Scientist: The target is a PaaI family thioesterase from Candidatus Thiosymbion oneisti: MSGEHSALSPIARCLRPPPPDAGVVVGGIYRYGDGVRADFLAPHEYQGHPGIVHGGVSAMLLDEVMGYAVVANQATHAITQRLRITYISPVPTGENHYLQAQLESFEGDFGVVLGNIFNQEGELLVTATGLFRLENDIAANFALRDSQTGIQPTPESRD

The starting minibinder is: SGLSEEEKEILRRLVRRRLERTNVTPESVLANPKKAEAIVNLAQDLAPPGMGVTRDDVMETLRELAQ

Here is the predicted structure of the unmutated complex.
């Protein structure tokens, strides 16, 4: 059994549609504080300007992990209605980064979500807010636990 | 600005929370136009509906927090 599809987390799937083996997310999406975190490394094929992750790829990563912040909090599927992104500094390809997302509040059937991309030094590179519609009927038919969604338990502290 | 004292306190707490979540300091935001744009956008997006938070409101709050 190939271990390559151990990266069947939604992020890995979104960032590795053909070609195969170009994994971006390392270790899946896991609980972190009151939200979720994903560690990622974007290979050079995801560049826009040379050496810099394409802004659309950063947007896709944010959208995916921010959606999982809703799943982690509410155990329900979330559909993106709006995503507002501010690109502060370039995200270099070929370097490790991490993305954190948290559900901040609700507005009716919508969750208001924050997402941030940091470099390994903890510097903010990209930030976003999003409005995600909760799909309760879908969630009821697709009841999920963290292990079934690819969301990992928080790793042991000391890191 | 037009914000009541209660609304100013809400904004102050909101901005402080944004700084914590984004790992930036008020001073660094005031010195970096892109960070300032980000914090203004976040504050406007996360403020209670109808509060009418302007860029100037956020920038004033940042200056206060930097003191």
């Amino acid at each position: 059994m190939s271990g390559e599809h151990s990266a069947l987390s939604p992020i890995a799937r979104c960032l590795r549609p053909p070609p195969p083996d170009a994994g971006v997310v390392v270790g899946g999406i896991y609980r972190y504080g009151d939200g979720v975190r994903a560690d990622f490394l974007a290979p050079h094929e995801y560049q826009g300007h040379p050496g810099i992750v394409h802004g659309g790829v950063s947007a896709m990563l944010l959208d995916e992990v921010m959606g999982y912040a809703v799943v982690a909090n509410q155990a329900t599927h979330a559909i993106t209605q709006r995503l507002r992104i501010t690109y502060i500094s370039p995200v270099p390809t070929g370097e490790n980064h991490y993305l954190q997302a948290q559900l901040e509040s609700f507005e009716g059937d919508f969750g208001v979500v924050l997402g941030n991309i940091f470099n390994q030094e903890g510097e903010l590179l990209v930030t976003a807010t999003g409005l995600f519609r909760l799909e309760n009927d879908i969630a009821a038919n697709f009841a999920l636990r963290d292990s079934q969604t690819g969301i990992q338990p928080t790793p042991e502290s000391r890191d | 600005s037009g914000l009541s004292e209660e609304e100013k306190e809400i904004l102050r707490r909101l901005v402080r929370r944004r700084l914590e979540r984004t790992n930036v300091t008020p001073e660094s935001v005031l010195a970096n136009p892109k960070k300032a744009e980000a914090i203004v956008n976040l504050a406007q997006d996360l403020a209670p509906p109808g509060m009418g938070v302007t860029r100037d409101d956020v920038m004033e709050t940042l200056r206060e927090l930097a003191q």

Colleague: All structures and binding effects discussed here are inferred by computation, not observed in experiments.

Scientist: What happens when the binder takes lysine 8 to arginine and threonine 22 to glutamine?

Colleague: The pair is predicted to impair binding. Both replacements sit in the first helix, with position 8 off the interface. Thr22 rests against the target's Leu124. Gln22 keeps that contact, reaches Leu114 and hydrogen-bonds to Asn116 and Thr127, but the binder's Val24 loses Leu124. The added contacts bring no net benefit, and the starting design remains the incumbent, the best so far.

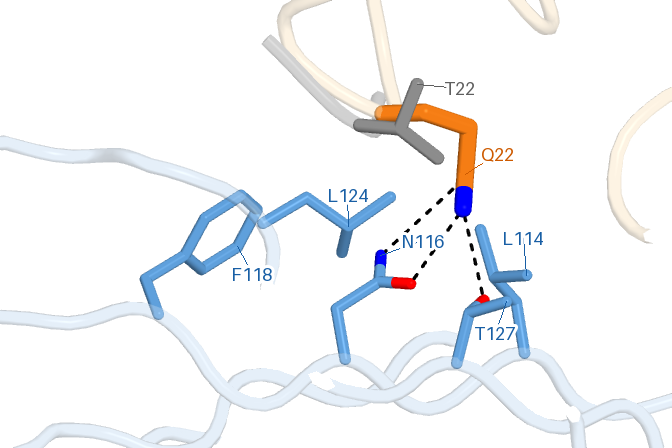
Threonine 22 to glutamine, with the old side chain gray, the new one orange, and target residues Leu114, Asn116, Leu124 and Thr127 blue. In every panel, a dashed line is a polar contact in that particular model; the discussion ignores those that don't recur across predictions.

Scientist: And the binder's arginine 21 to lysine?

Colleague: Predicted binding is weaker, so the incumbent stays. Arg21 forms salt bridges with the target's Asp34 and Glu104, lies against Gln102 and Leu114, and has a backbone hydrogen bond to Asn116. Lysine keeps everything except Glu104. Arginine's broad charged tip probably spans these acids better.

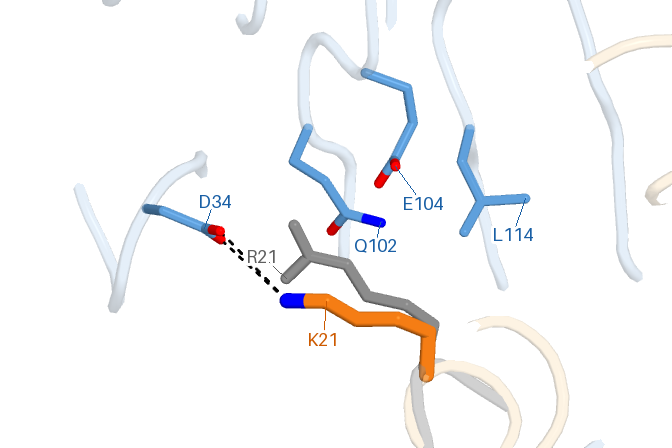
Arginine 21 to lysine, with target Asp34, Gln102, Glu104 and Leu114.

Scientist: In the third helix, what about lysine 35 to leucine with leucine 42 to asparagine?

Colleague: This mutant is predicted to improve binding and becomes the incumbent. Leu35 settles against the target's Ile88, which lysine only grazed. Position 42 gives up the target's Leu114, instead hydrogen-bonding to Thr127 and resting on Thr129. The binder's Leu46 also gains Thr129, and its Pro49 gains Glu107. An amide plausibly suits those threonine hydroxyls, though either replacement could contribute.

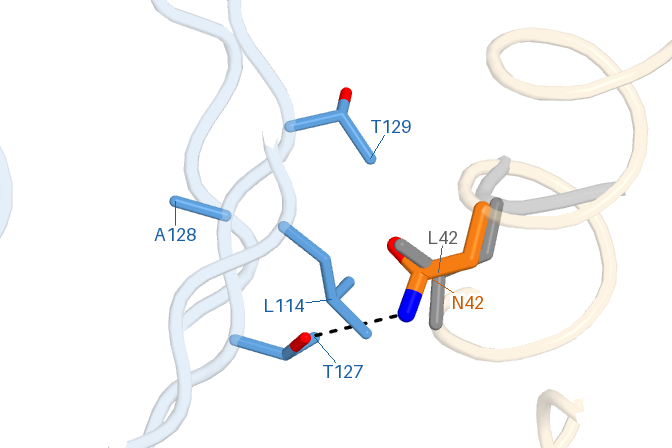
Leucine 42 to asparagine, with target Leu114, Thr127 and Thr129.

Scientist: Suppose that design gets lysine 8 to arginine and asparagine 42 to isoleucine.

Colleague: Predicted binding is much weaker, and both are dropped. Arg8 stays off the interface. Ile42 touches the target's Leu114, Thr127 and Thr129, but its side chain cannot hydrogen-bond, and the binder's Asn41 loses its bond to Thr86. Losing these polar links is the likely cost.

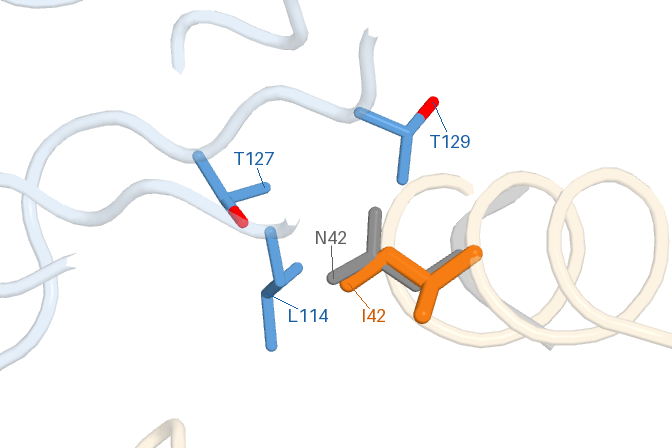
Asparagine 42 to isoleucine, with target Leu114, Thr127 and Thr129.

Scientist: How do arginine 17 to glutamine and arginine 21 to leucine fare?

Colleague: They are predicted to impair binding, leaving the incumbent in place. Both binder arginines pair with the target's Asp34 and Glu104. Gln17 merely brushes Glu104, while Leu21 retains only Gln102 and Leu114. Removing both charges beside an acidic patch may explain the loss.

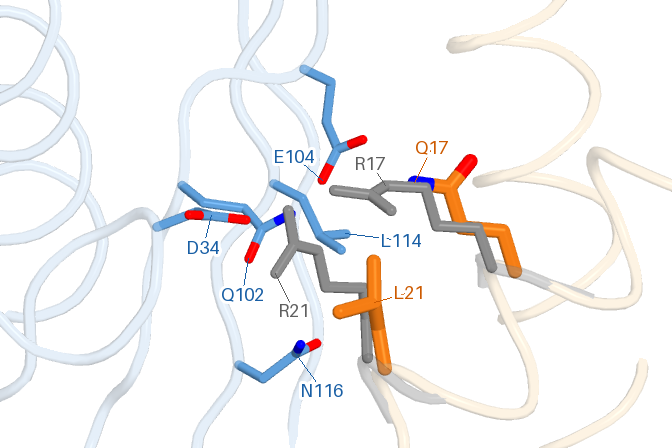
Arginine 17 to glutamine and arginine 21 to leucine, with target Asp34, Gln102, Glu104 and Leu114.

Scientist: What about arginine 16 to isoleucine plus alanine 38 to glycine?

Colleague: Predicted binding is stronger, and both carry forward. Position 16 has no lasting target contact either way. Ala38 sits against the target's Thr86 and Ile88, whereas glycine only skims Thr86 and Thr127, and the binder's Glu37 now meets Thr86. Glycine may let the third helix sit closer, but the contacts don't settle which replacement helps.

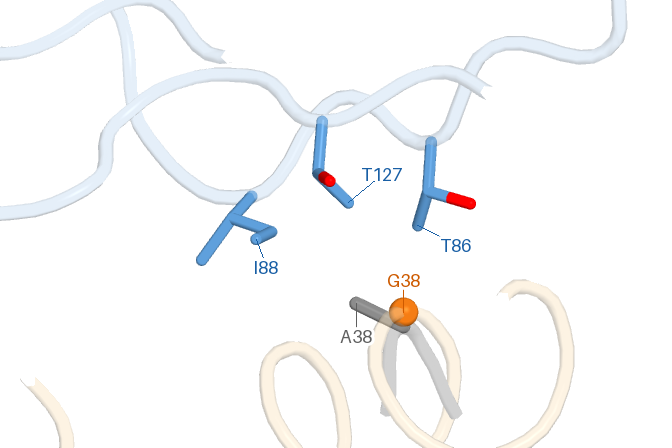
Alanine 38 to glycine, with target Thr86, Ile88 and Thr127.

Scientist: And threonine 22 to serine?

Colleague: Predicted binding is essentially unchanged, so threonine stays. Without the methyl group, packing against the target's Leu124 fades to light touches on Asn116, Phe118 and Leu124, while the binder's Arg18 gains Leu114. That methyl appears dispensable.

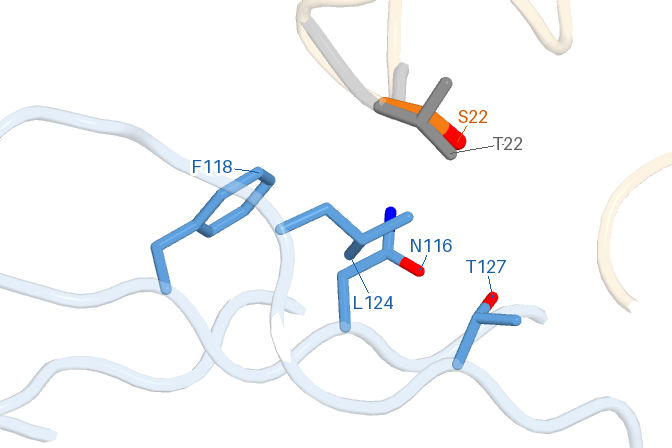
Threonine 22 to serine, with target Asn116, Phe118 and Leu124.

Scientist: What comes of arginine 21 to tryptophan with glycine 38 to alanine?

Colleague: The combination is predicted to impair binding severely and is discarded. Trp21 spreads over the target's Gln100, Ala101, Gln102 and Leu114, giving up the salt bridges and the bond to Asn116. Ala38 regains Thr86 and Ile88, while the binder's Asn41 loses its backbone hydrogen bond to Arg84. A bulky, uncharged ring may fit poorly beside the acids, though its effect isn't isolated.

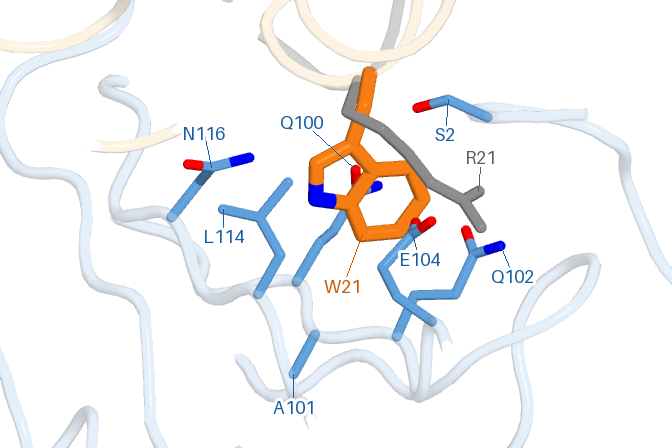
Arginine 21 to tryptophan, with target Gln100, Ala101, Gln102, Glu104 and Leu114.

Scientist: And leucine 35 to valine with aspartate 45 to glycine?

Colleague: Predicted binding is far weaker, so neither is kept. The shorter Val35 hardly reaches the target's Ile88. Asp45 forms salt bridges with the target's Arg82 and Arg84 and hydrogen-bonds to Thr129, and glycine loses all of this. Leaving that basic patch without its partner is probably the larger cost, and glycine may also loosen the helix.

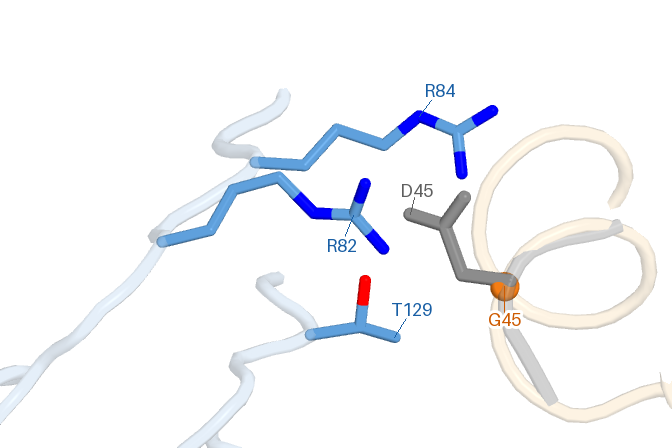
Aspartate 45 to glycine, with target Arg82, Arg84 and Thr129.

Scientist: What does glycine 38 to leucine do alone?

Colleague: It is predicted to impair binding greatly, and glycine stays. Leu38 presses on the target's Thr127. The binder's Glu37 loses Thr86, Asn41 loses its backbone bond to Arg84, and Arg18 shifts from Glu104 toward Leu114 and Thr127. The bulk seems to lever the helix off its seat.

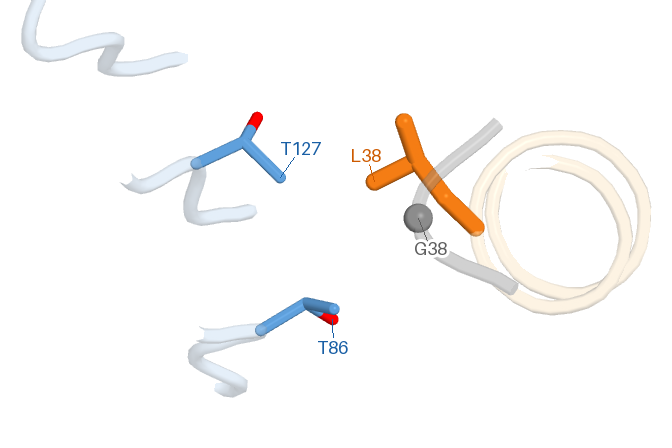
Glycine 38 to leucine, with target Thr86 and Thr127.

Scientist: How about lysine 34 to phenylalanine and asparagine 41 to tyrosine?

Colleague: With these, predicted binding is weaker, and the incumbent holds. Phe34 lies against the target's Ile88, as lysine does. Tyr41 still leans on the target's Arg84 but lacks asparagine's hydrogen bonds to Arg84 and Thr86, and the binder's Glu37 loses Thr86. A compact amide probably fits this polar strand better.

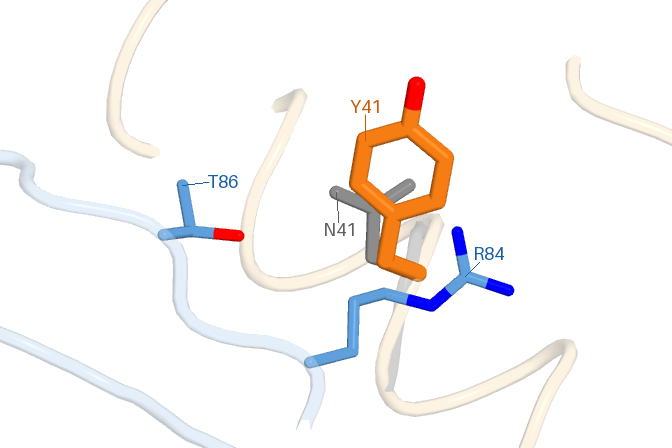
Asparagine 41 to tyrosine, with target Arg84 and Thr86.

Scientist: And arginine 18 to asparagine?

Colleague: That replacement is predicted to improve binding, giving a new incumbent. Arg18's salt bridge to the target's Glu104 disappears, and Asn18 only grazes Leu114. The binder's Val24 regains Leu124, while Leu46 loses Val112. The contacts don't readily explain the gain, though with Arg17 and Arg21 already at Glu104, another arginine may crowd the site.

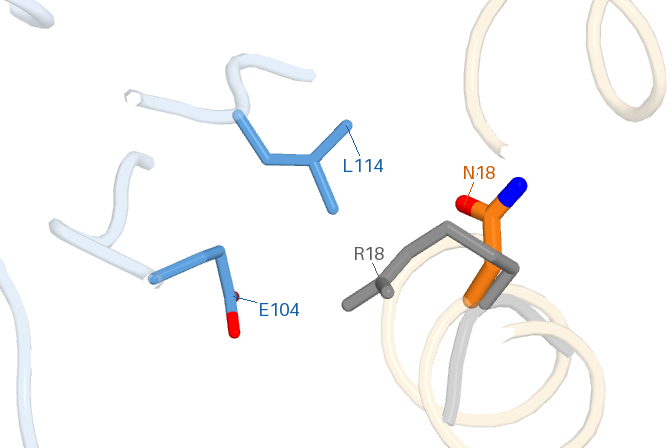
Arginine 18 to asparagine, with target Glu104 and Leu114.

Scientist: From there, what about asparagine 18 to isoleucine and glutamate 27 to alanine?

Colleague: Predicted binding is about the same, so neither is adopted. Ile18 makes no lasting target contact, nor does position 27 in the second helix, before or after. The binder's Leu46 gains Leu114, and its Arg17 loses Asp34. Position 18 seems not to need asparagine specifically.

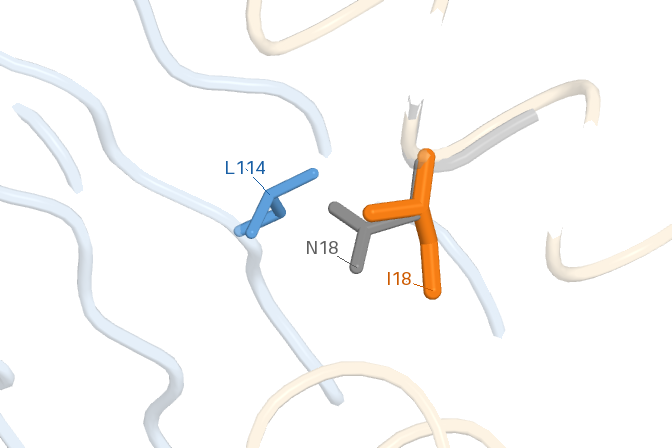
Asparagine 18 to isoleucine, with target Leu114.

Scientist: And asparagine 18 to leucine with arginine 21 to valine?

Colleague: The pair is predicted to leave binding roughly level, and the incumbent stays. Val21 keeps only the target's Gln102, losing the salt bridges. However, Leu18 now nestles against Leu114, and the binder's Leu46 gains Val112 and Leu114. That hydrophobic packing may compensate, so Arg21 isn't indispensable in every setting.

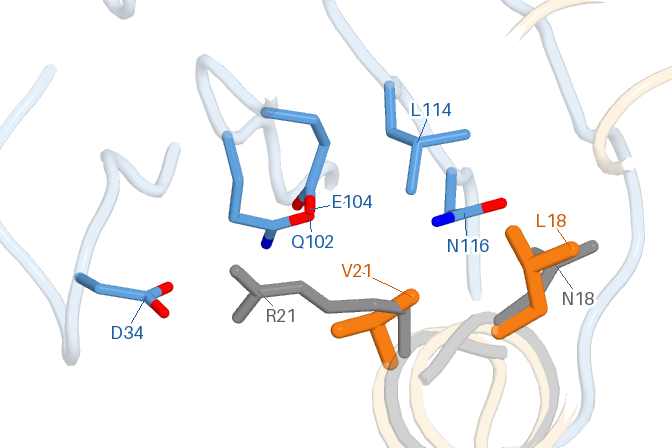
Asparagine 18 to leucine and arginine 21 to valine, with target Asp34, Gln102, Glu104 and Leu114.

Scientist: What about glutamate 37 to threonine?

Colleague: Predicted binding barely moves, and glutamate is retained. Both side chains rest against the target's Thr86, which suggests this contact doesn't depend on charge.

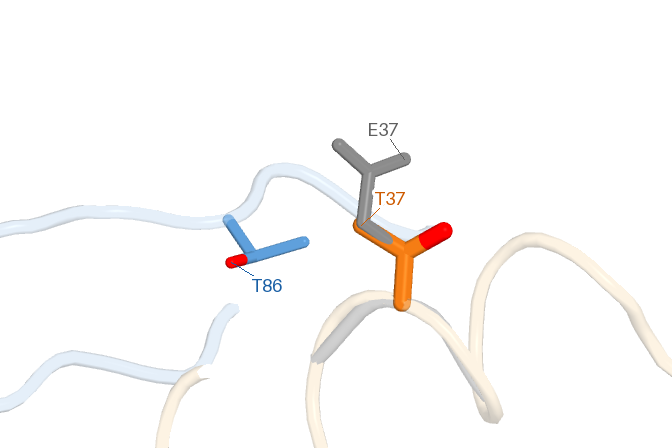
Glutamate 37 to threonine, with target Thr86.

Scientist: And glycine 38 to alanine with asparagine 42 to phenylalanine?

Colleague: Together they are predicted to impair binding, so both are set aside. Ala38 meets the target's Thr86, which the binder's Glu37 loses. Phe42 covers the target's Glu104, Leu114 and Thr129 but forfeits the hydrogen bond to Thr127. The binder's Arg17 also loses Asp34, and Arg21 loses Asn116. As with isoleucine, nonpolar contact at 42 seems a poor substitute for the amide.

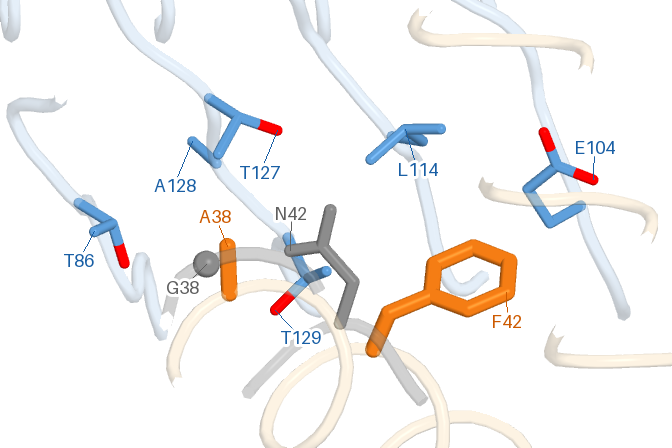
Glycine 38 to alanine and asparagine 42 to phenylalanine, with target Thr86, Glu104, Leu114, Thr127 and Thr129.

Scientist: What about leucine 35 to lysine with glycine 38 to alanine?

Colleague: Predicted binding is comparable, and the incumbent stands. Lys35 scarcely reaches the target's Ile88, while Ala38 contacts Thr86 and Ile88. Both are the starting residues, so neither Leu35 nor Gly38 looks essential. That points tentatively to Asn42 and Ile16 in the earlier gains, and away from alanine as the main cause of the losses it accompanied.

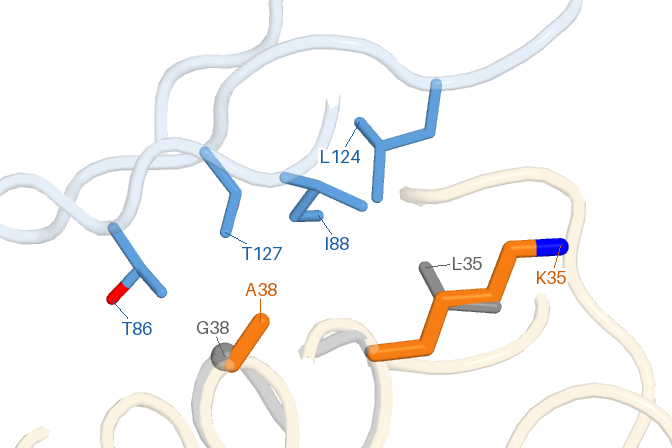
Leucine 35 to lysine and glycine 38 to alanine, with target Thr86, Ile88 and Thr127.

Scientist: Which design comes out best overall?

Colleague: The one carrying arginine 16 to isoleucine, arginine 18 to asparagine, lysine 35 to leucine, alanine 38 to glycine and leucine 42 to asparagine. Its predicted binding is much stronger than the starting design's, and its interface is modelled with confidence.

Its sequence is: SGLSEEEKEILRRLVIRNLERTNVTPESVLANPKLAEGIVNNAQDLAPPGMGVTRDDVMETLRELAQ

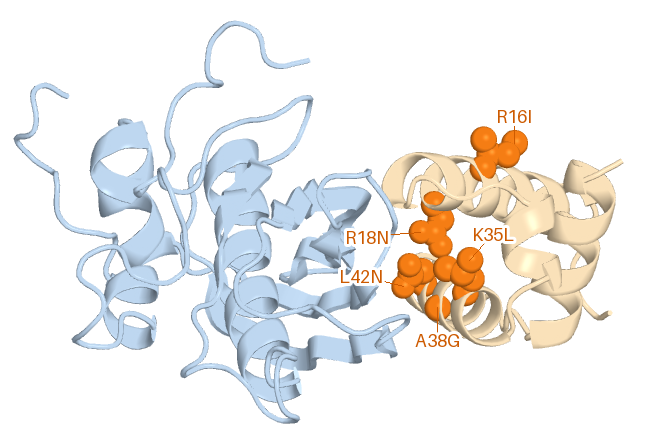
The final complex, with the target pale blue, the binder pale orange, and side chains that differ from the start as orange spheres.

Scientist: So what does this target want from a binder?

Colleague: The predictions favor a third helix with compact polar side chains against the target's strands: Asp45 for Arg82, Arg84 and Thr129, Asn41 for Arg84 and Thr86, and Asn42 for Thr127. Position 38 should stay as small as glycine or alanine. On the first helix, they favor Arg17 and Arg21 facing the target's Asp34 and Glu104, although leucine at 18 may offset losing Arg21. Around the edges, the binder's residues 22 to 24 cover the target's Phe118 and Leu124, and 34 and 35 cover Ile88, with some freedom at 22, 35 and 37.

They disfavor bulk at 38, arginine at 18 and lysine at 21. Judging from paired replacements, it also seems best to avoid large rings at 21 and 41, hydrophobic residues at 42, and losing the acid at 45.